Student: What is the target, and where is its site?

Tutor: It is an Lrp/AsnC family transcriptional regulator from Enterococcus raffinosus, possibly just one domain. The site is a stretch of helices and loops in the first half of the sequence. All outcomes here are predictions drawn from modelled complexes, not measurements.

Student: The target sequence is: MDETDKKILNLLKENARIPYSEIAQKVSLSPPAVKERITKMENTGIIDKYTIHINHKKLGKSIIAFIMFETINCKAF

Our starting antibody Fv, with heavy chain (HC) and light chain (LC) each numbered sequentially, is: VH: QVQLKQSGPGLVQPSQSLSITCTVSGFSLTSVNVHWVRQSPGKGLEWLGVIWTSGNTAYNTPFTSRLSINKDNSKSQVFFKMNSLQSNDTAIYYCARTGSPDEDYILYWGQGTLVTVSA VL: DILLTQSPVILSVSPGERVSFSCRASQSADKYLHWYQQRTNGSPRLLIKYASELQSGIPSRFSGSGSGTDFTLSINSVESEDIADYYCQQSFSSPQTFGAGTKLELK

Modelled complex:
């Protein structure tokens, strides 16, 4: 795990869908060299999984309230 | 159907600017990178630059001071602007994309825009 | 920049002949070398990607080989529709570069 791998990880943290050629420009490598490093980090488990951030404000408030109301009702038995 | 359709040919006076619009269909600009390549008698096929899915750009070194690539994802349009044209900028200009953002061969080419810089 | 040198400049052939196009890189492009066909008044068309992978929809008479600095495009049996200019392109190092092309023409 060198400094270049750390830079690649930081770029993936900001945008997991960043193209290899954009990473390559930023870390002064060829796109194939970037792909090789990322594939190695995935295969060795340094990159464990890709996930998302959810904007909860844009989810309906009624879904959240419904879940809380059902939980309260079950405990009131 | 994947298509890249470019605005029509232009006659440009020396020192003036070139603008080309590349309108895409069959895919979203949020999921592909768009490259620009020109073809001239003097230098053949020449890579000019790229706009990535992020909207960030990179330009070939000779063009960094006079080339600007922008896009509007909602209109499916990529805008190419090059300033200070001279006669050796006479060429066919192409917008193009790879098969996917992680691939580096060019699969889909626009029809080309012939740009002539008058003497 | 990786310079791509294509040879010969012109190939003159009859239909049915086998032909080969050479592309030599000034430094290694690994397998990141691609071949394009351009007919008169047309846009380039991808034939071979990554030195040897035939693109979908391209006739099997086209093939590619090589790695590193020495690459070859071959047409097993030339057809009249194959009359065009042929270009190699490397995507190993930025900036991407193209060869000057080889013209295939009919005798």
């Amino acid at each position: 795990m060198d400094e270049t791998d750390k830079k690649i990880l930081n770029l993936l943290k900001e945008n997991a869908r960043i193209p290899y050629s954009e990473i390559a420009q930023k870390v002064s490598l060829s796109p194939p060299a970037v792909k090789e490093r990322i594939t190695k980090m995935e295969n060795t488990g340094i990159i464990d999984k890709y996930t998302i951030h959810i904007n909860h404000k844009k989810l309906g408030k009624s879904i959240i309230a419904f879940i809380m109301f059902e939980t309260i009702n079950c405990k009131a038995f | 159907q994947v298509q890249l359709k470019q605005s029509g040919p232009g006659l440009v006076q020396p020192s003036q600017s070139l603008s080309i619009t590349c309108t895409v269909s069959g895919f979203s600009l949020t999921s592909v990178n768009v490259h620009w390549v020109r073809q001239s008698p003097g230098k053949g096929l020449e890579w000019l630059g790229v706009i990535w899915t992020s909207g960030n750009t990179a330009y070939n070194t000779p063009f960094t001071s006079r080339l600007s690539i922008n896009k509007d994802n909602s209109k499916s349009q990529v805008f190419f602007k090059m300033n200070s044209l001279q006669s050796n900028d006479t060429a066919i200009y192409y917008c193009a994309r790879t098969g996917s953002p992680d691939e580096d061969y060019i699969l889909y080419w626009g029809q080309g825009t012939l740009v002539t810089v008058s003497a | 920049d990786i310079l791509l040198t294509q040879s010969p400049v012109i190939l003159s052939v009859s239909p049915g002949e086998r032909v080969s196009f050479s592309c030599r890189a000034s430094q290694s492009a690994d397998k990141y070398l691609h071949w394009y066909q351009q007919r008169t008044n047309g846009s380039p068309r991808l034939l071979i990607k990554y030195a040897s992978e035939l693109q979908s929809g391209i006739p099997s008479r086209f093939s590619g080989s090589g790695s590193g600095t020495d690459f070859t495009l071959s047409i097993n049996s030339v057809e009249s529709e194959d009359i065009a200019d042929y270009y190699c392109q490397q995507s190993f190092s930025s900036p991407q570069t193209f060869g000057a092309g080889t013209k295939l023409e009919l005798k």

What happens with HC Ser54→Asn and HC Asp102→Tyr?

Tutor: This mutant is predicted to bind worse. The positions lie in CDR-H2 and CDR-H3, but neither it nor the start docks reliably, so contacts offer no explanation.

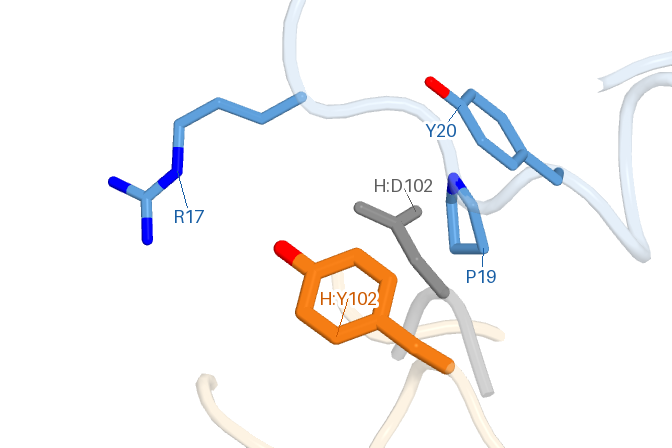
HC Asp102→Tyr is shown with target Arg17, Pro19 and Tyr20, with the old side chain gray, the new one orange and target residues blue. In every panel, a dashed line is a polar contact in that particular model; the discussion ignores those that don't recur across predictions.

Student: And HC Asp102→Tyr with LC Tyr32→Phe, in CDR-L1?

Tutor: That is less likely to bind than the start, by the model. It removes a charge and a hydroxyl, and the placement stays uncertain.

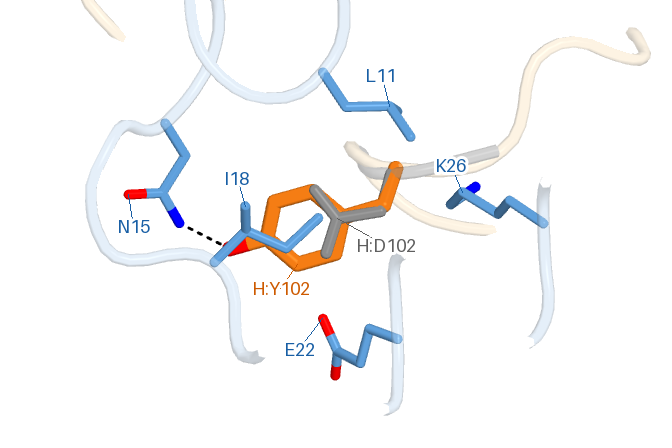
HC Asp102→Tyr is shown with target Asn15, Ile18 and Glu22.

Student: What about HC Thr53→Ile, in CDR-H2, with HC Asp102→Met?

Tutor: The pair is expected to reduce affinity. Both replacements make the loops more hydrophobic, yet no definite binding mode emerges.

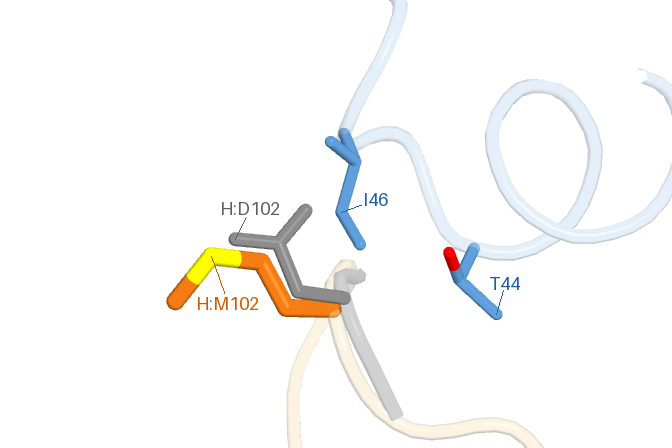
HC Asp102→Met is shown with target Thr44 and Ile46.

Student: Suppose we combine HC Asp104→Arg and LC Tyr32→Glu?

Tutor: The modelled interaction gets weaker. A charge is reversed in CDR-H3 and another added in CDR-L1, with no trustworthy geometry to interpret.

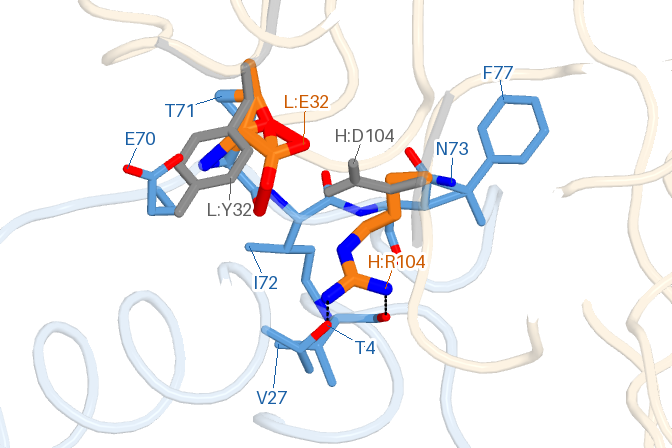
HC Asp104→Arg and LC Tyr32→Glu are shown with target Glu70, Thr71 and Ile72.

Student: How do HC Ser54→Tyr and HC Asn56→Leu fare?

Tutor: They are predicted to be deleterious. Bulkier side chains in CDR-H2 leave the docking unresolved, so the start remains the working design.

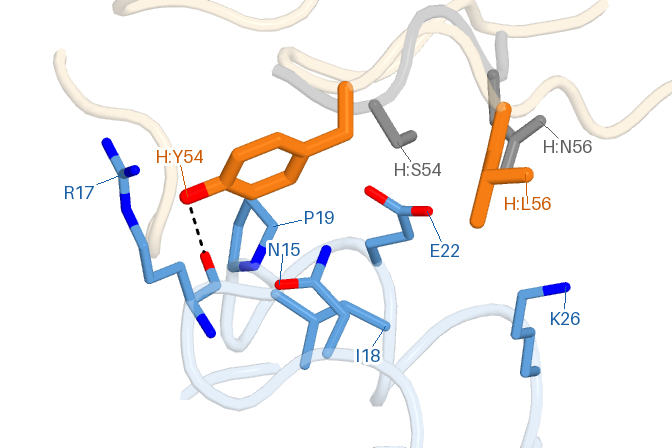
HC Ser54→Tyr and HC Asn56→Leu are shown with target Pro19, Glu22 and Lys26.

Student: And HC Ser54→Thr with LC Phe92→Ile, in CDR-L3?

Tutor: This mutant is more likely to bind, by the model, and becomes the working design. The complex now takes a defined shape, with HC Thr54 hydrogen-bonding to target Glu22 and LC Ile92 resting against target Pro32. Threonine keeps a hydroxyl for the carboxylate, and isoleucine suits proline's nonpolar ring. Either or both could explain the gain.

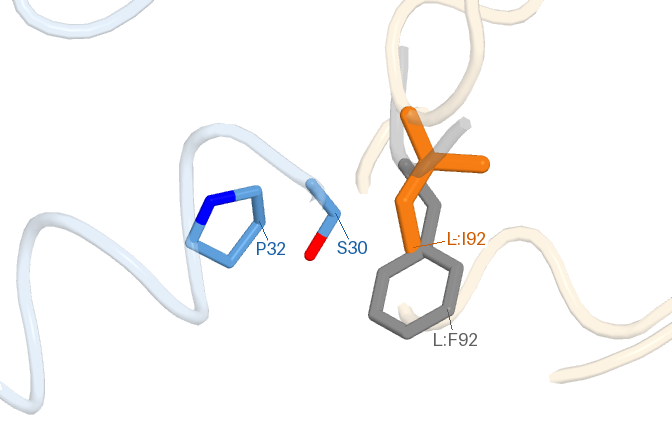
LC Phe92→Ile is shown with target Ser30 and Pro32.

Student: From there, what do HC Asn33→Ser, in CDR-H1, and LC Tyr32→Asp do?

Tutor: Binding is predicted to be far worse. HC Asn33 only grazes target Pro19 and Ser21, while LC Tyr32 lies against target Pro32. Losing that aromatic contact may matter in this setting, but the mutant cannot be placed reliably.

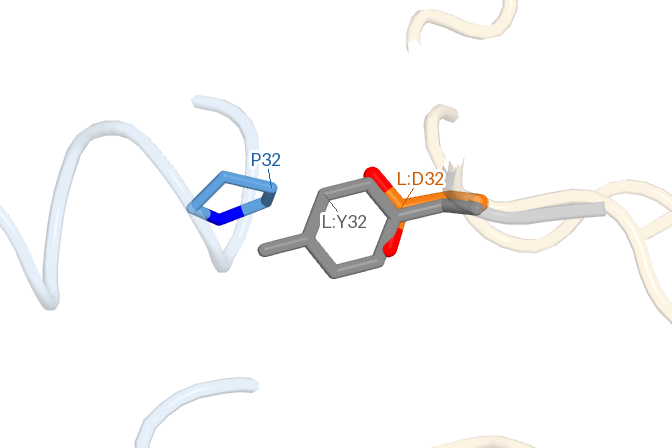
LC Tyr32→Asp is shown with target Pro32.

Student: What if HC Asn33→Ser comes with HC Gly99→Glu?

Tutor: That is expected to reduce affinity, and the docking becomes uncertain. HC Gly99 has no consistent target contact, so glutamate might disturb the shape of CDR-H3, though the serine could also contribute.

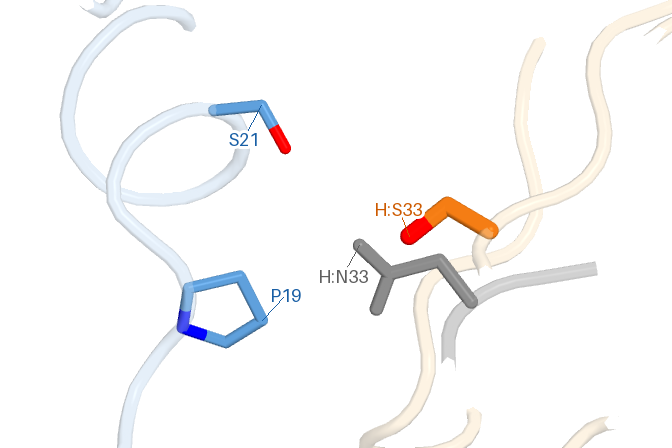
HC Asn33→Ser is shown with target Pro19 and Ser21.

Student: How about HC Trp52→Glu and HC Asp102→Tyr?

Tutor: The modelled interaction gets much weaker. In the working design, HC Trp52 of CDR-H2 covers target Pro19, Ser21, Glu22 and Gln25, hydrogen-bonding to Ser21. HC Asp102 bonds to the backbone of target Tyr20 and lies against that residue and Lys75. The mutant has no settled arrangement, plausibly because it gives up both anchors and puts an acid near target Glu22.

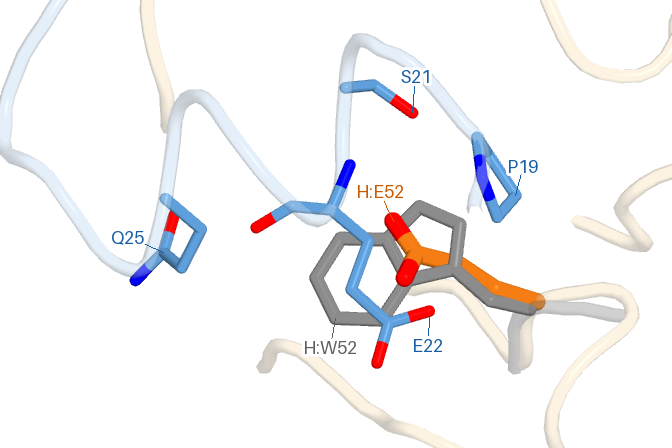
HC Trp52→Glu is shown with target Pro19, Ser21, Glu22 and Gln25.

Student: And HC Pro101→Met with LC Ser94→Lys?

Tutor: Together they are predicted to be neutral, so the working design stands. In CDR-H3, methionine trades proline's contact with target Pro19 for one with Arg17. In CDR-L3, serine skims target Gln25, and lysine merely skims Gln25 and Ser21. Contacts seem to move without adding much.

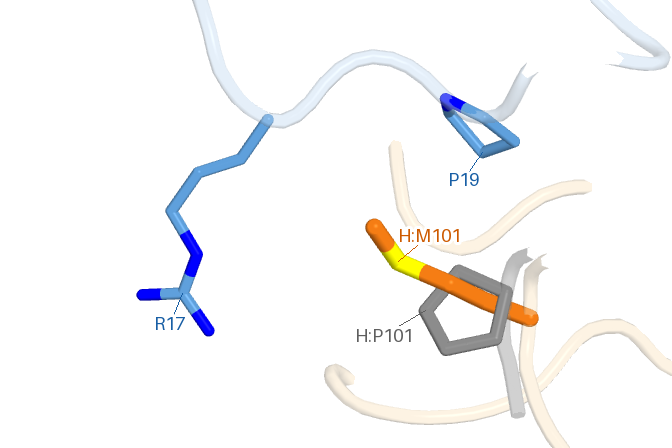
HC Pro101→Met is shown with target Arg17 and Pro19.

Student: What comes of HC Asn33→Tyr and HC Asn56→Lys?

Tutor: By the model, this mutant is far less likely to bind, and its placement is unclear. HC Asn56 hydrogen-bonds to target Glu22, a fit that a long lysine may not reproduce despite its favorable charge. Tyrosine could also crowd target Pro19 and Ser21.

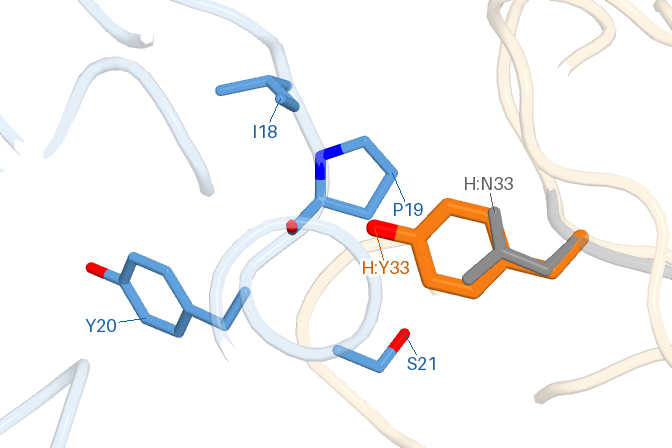
HC Asn33→Tyr is shown with target Ile18, Pro19, Tyr20 and Ser21.

Student: What about HC Asn33→Ser with HC Pro101→Lys?

Tutor: The pair is expected to enhance affinity, and both are carried forward. HC Lys101 keeps proline's contact with target Pro19 and also reaches Arg17, probably through its long hydrocarbon stem, since the charges are alike. HC Ser33 only brushes target Pro19. The added contact points to lysine, but neither replacement is tested alone.

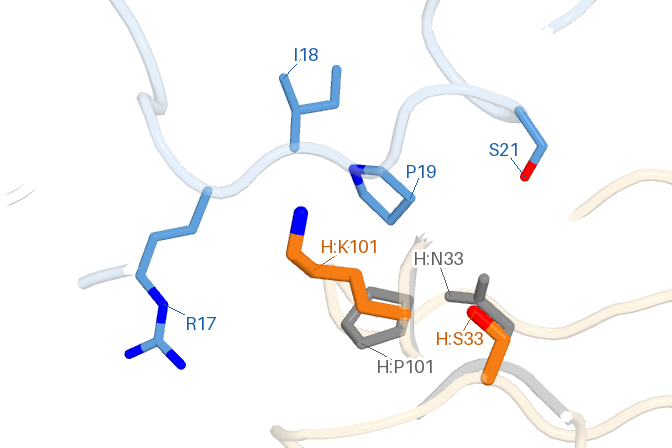
HC Pro101→Lys and HC Asn33→Ser are shown with target Arg17, Ile18, Pro19 and Ser21.

Student: And HC Glu103→Asp, in CDR-H3, with LC Tyr32→Asp?

Tutor: This mutant is predicted to bind far better and becomes the working design. The antibody shifts on the target. HC Asp103 lightly meets target Ser21 and Pro31, where glutamate had no regular partner, and LC Asp32 sits against target Ser30, where tyrosine met Pro32.

Elsewhere, the HC Lys101 backbone bonds to target Ser21, HC Asp104 meets target Pro31, and LC Tyr50 of CDR-L2 covers target Pro32. HC Trp52 loses its Pro19 contact and Ser21 bond. The shorter side chains may permit this new seating. LC Tyr32→Asp appeared earlier in a much poorer mutant, so its effect probably depends on the CDR-H3 around it.

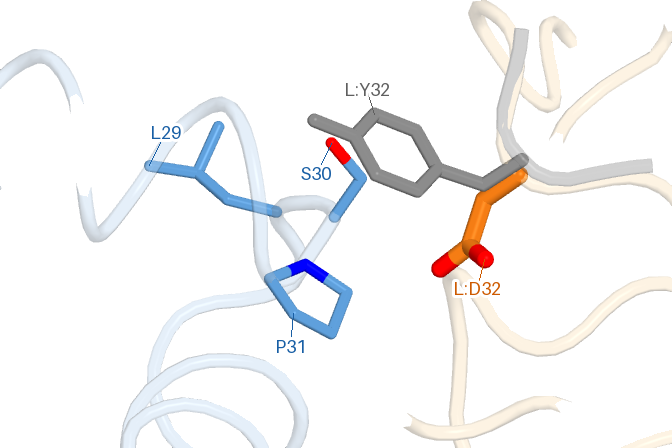
LC Tyr32→Asp is shown with target Leu29, Ser30 and Pro31.

Student: What do LC Asp30→Ala and LC Ser91→Pro do?

Tutor: Predicted affinity is essentially unchanged, and neither is kept. These CDR-L1 and CDR-L3 positions make no lasting target contact before or after. LC Ile92 gains one with target Ser28, to no evident benefit.

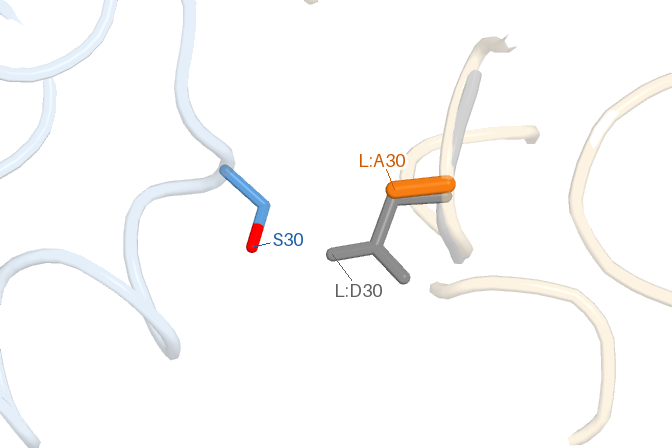
LC Asp30→Ala is shown with target Ser30.

Student: And HC Asp102→Tyr with LC Ser94→Gln?

Tutor: They are predicted to be strongly deleterious. In the working design, HC Asp102 hydrogen-bonds to the target Tyr20 backbone, and LC Ser94 to target Gln25. Larger side chains probably miss those short-range fits, and the mutant has no dependable docking. Every mutant replacing HC Asp102 fares worse in the model, though always with a second replacement.

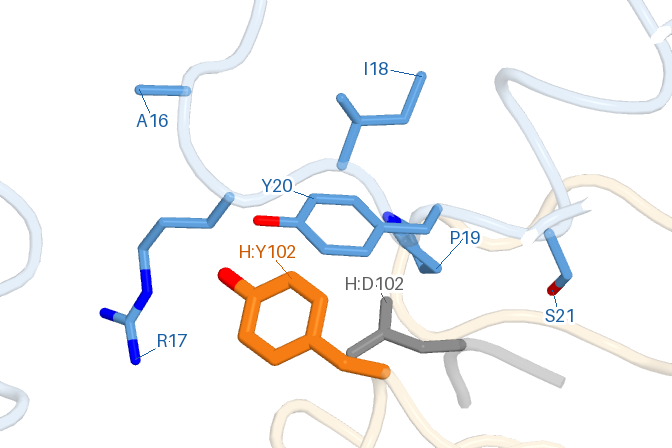
HC Asp102→Tyr is shown with target Arg17, Pro19, Tyr20 and Ser21.

Student: Which design is best overall?

Tutor: The one carrying HC Asn33→Ser, Ser54→Thr, Pro101→Lys and Glu103→Asp, plus LC Tyr32→Asp and Phe92→Ile. It is predicted to bind far better than the start, with a confidently modelled interface.

Its sequence is: VH: QVQLKQSGPGLVQPSQSLSITCTVSGFSLTSVSVHWVRQSPGKGLEWLGVIWTTGNTAYNTPFTSRLSINKDNSKSQVFFKMNSLQSNDTAIYYCARTGSKDDDYILYWGQGTLVTVSA VL: DILLTQSPVILSVSPGERVSFSCRASQSADKDLHWYQQRTNGSPRLLIKYASELQSGIPSRFSGSGSGTDFTLSINSVESEDIADYYCQQSISSPQTFGAGTKLELK

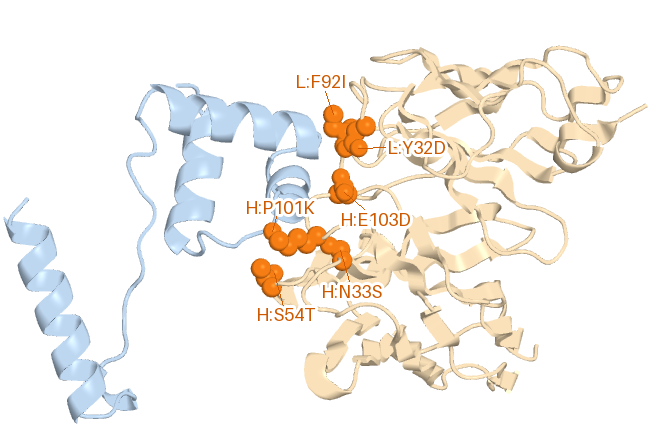
The whole final complex is shown with the target pale blue, the binder pale orange and side chains differing from the start as orange spheres.

Student: So what does this target want from a binder?

Tutor: The predictions favor compact hydrogen-bonding side chains: HC Thr54 and Asn56 for target Glu22, HC Asp102 for the target Tyr20 backbone, and LC Ser94 for target Gln25. They favor aromatic cover from HC Trp52 over target Glu22 and Gln25, and from LC Tyr50 over target Pro32, with aliphatic LC Ile92 against target Leu29. HC Lys101 offers a long side chain for target Pro19 and a backbone bond to Ser21, while short aspartates at HC 103, HC 104 and LC 32 fit around target Ser30 and Pro31.

With the caution that replacements come in pairs, the predictions argue against an acid at HC 52, bulky residues at HC 33, 54 or 56, and giving up HC Asp102.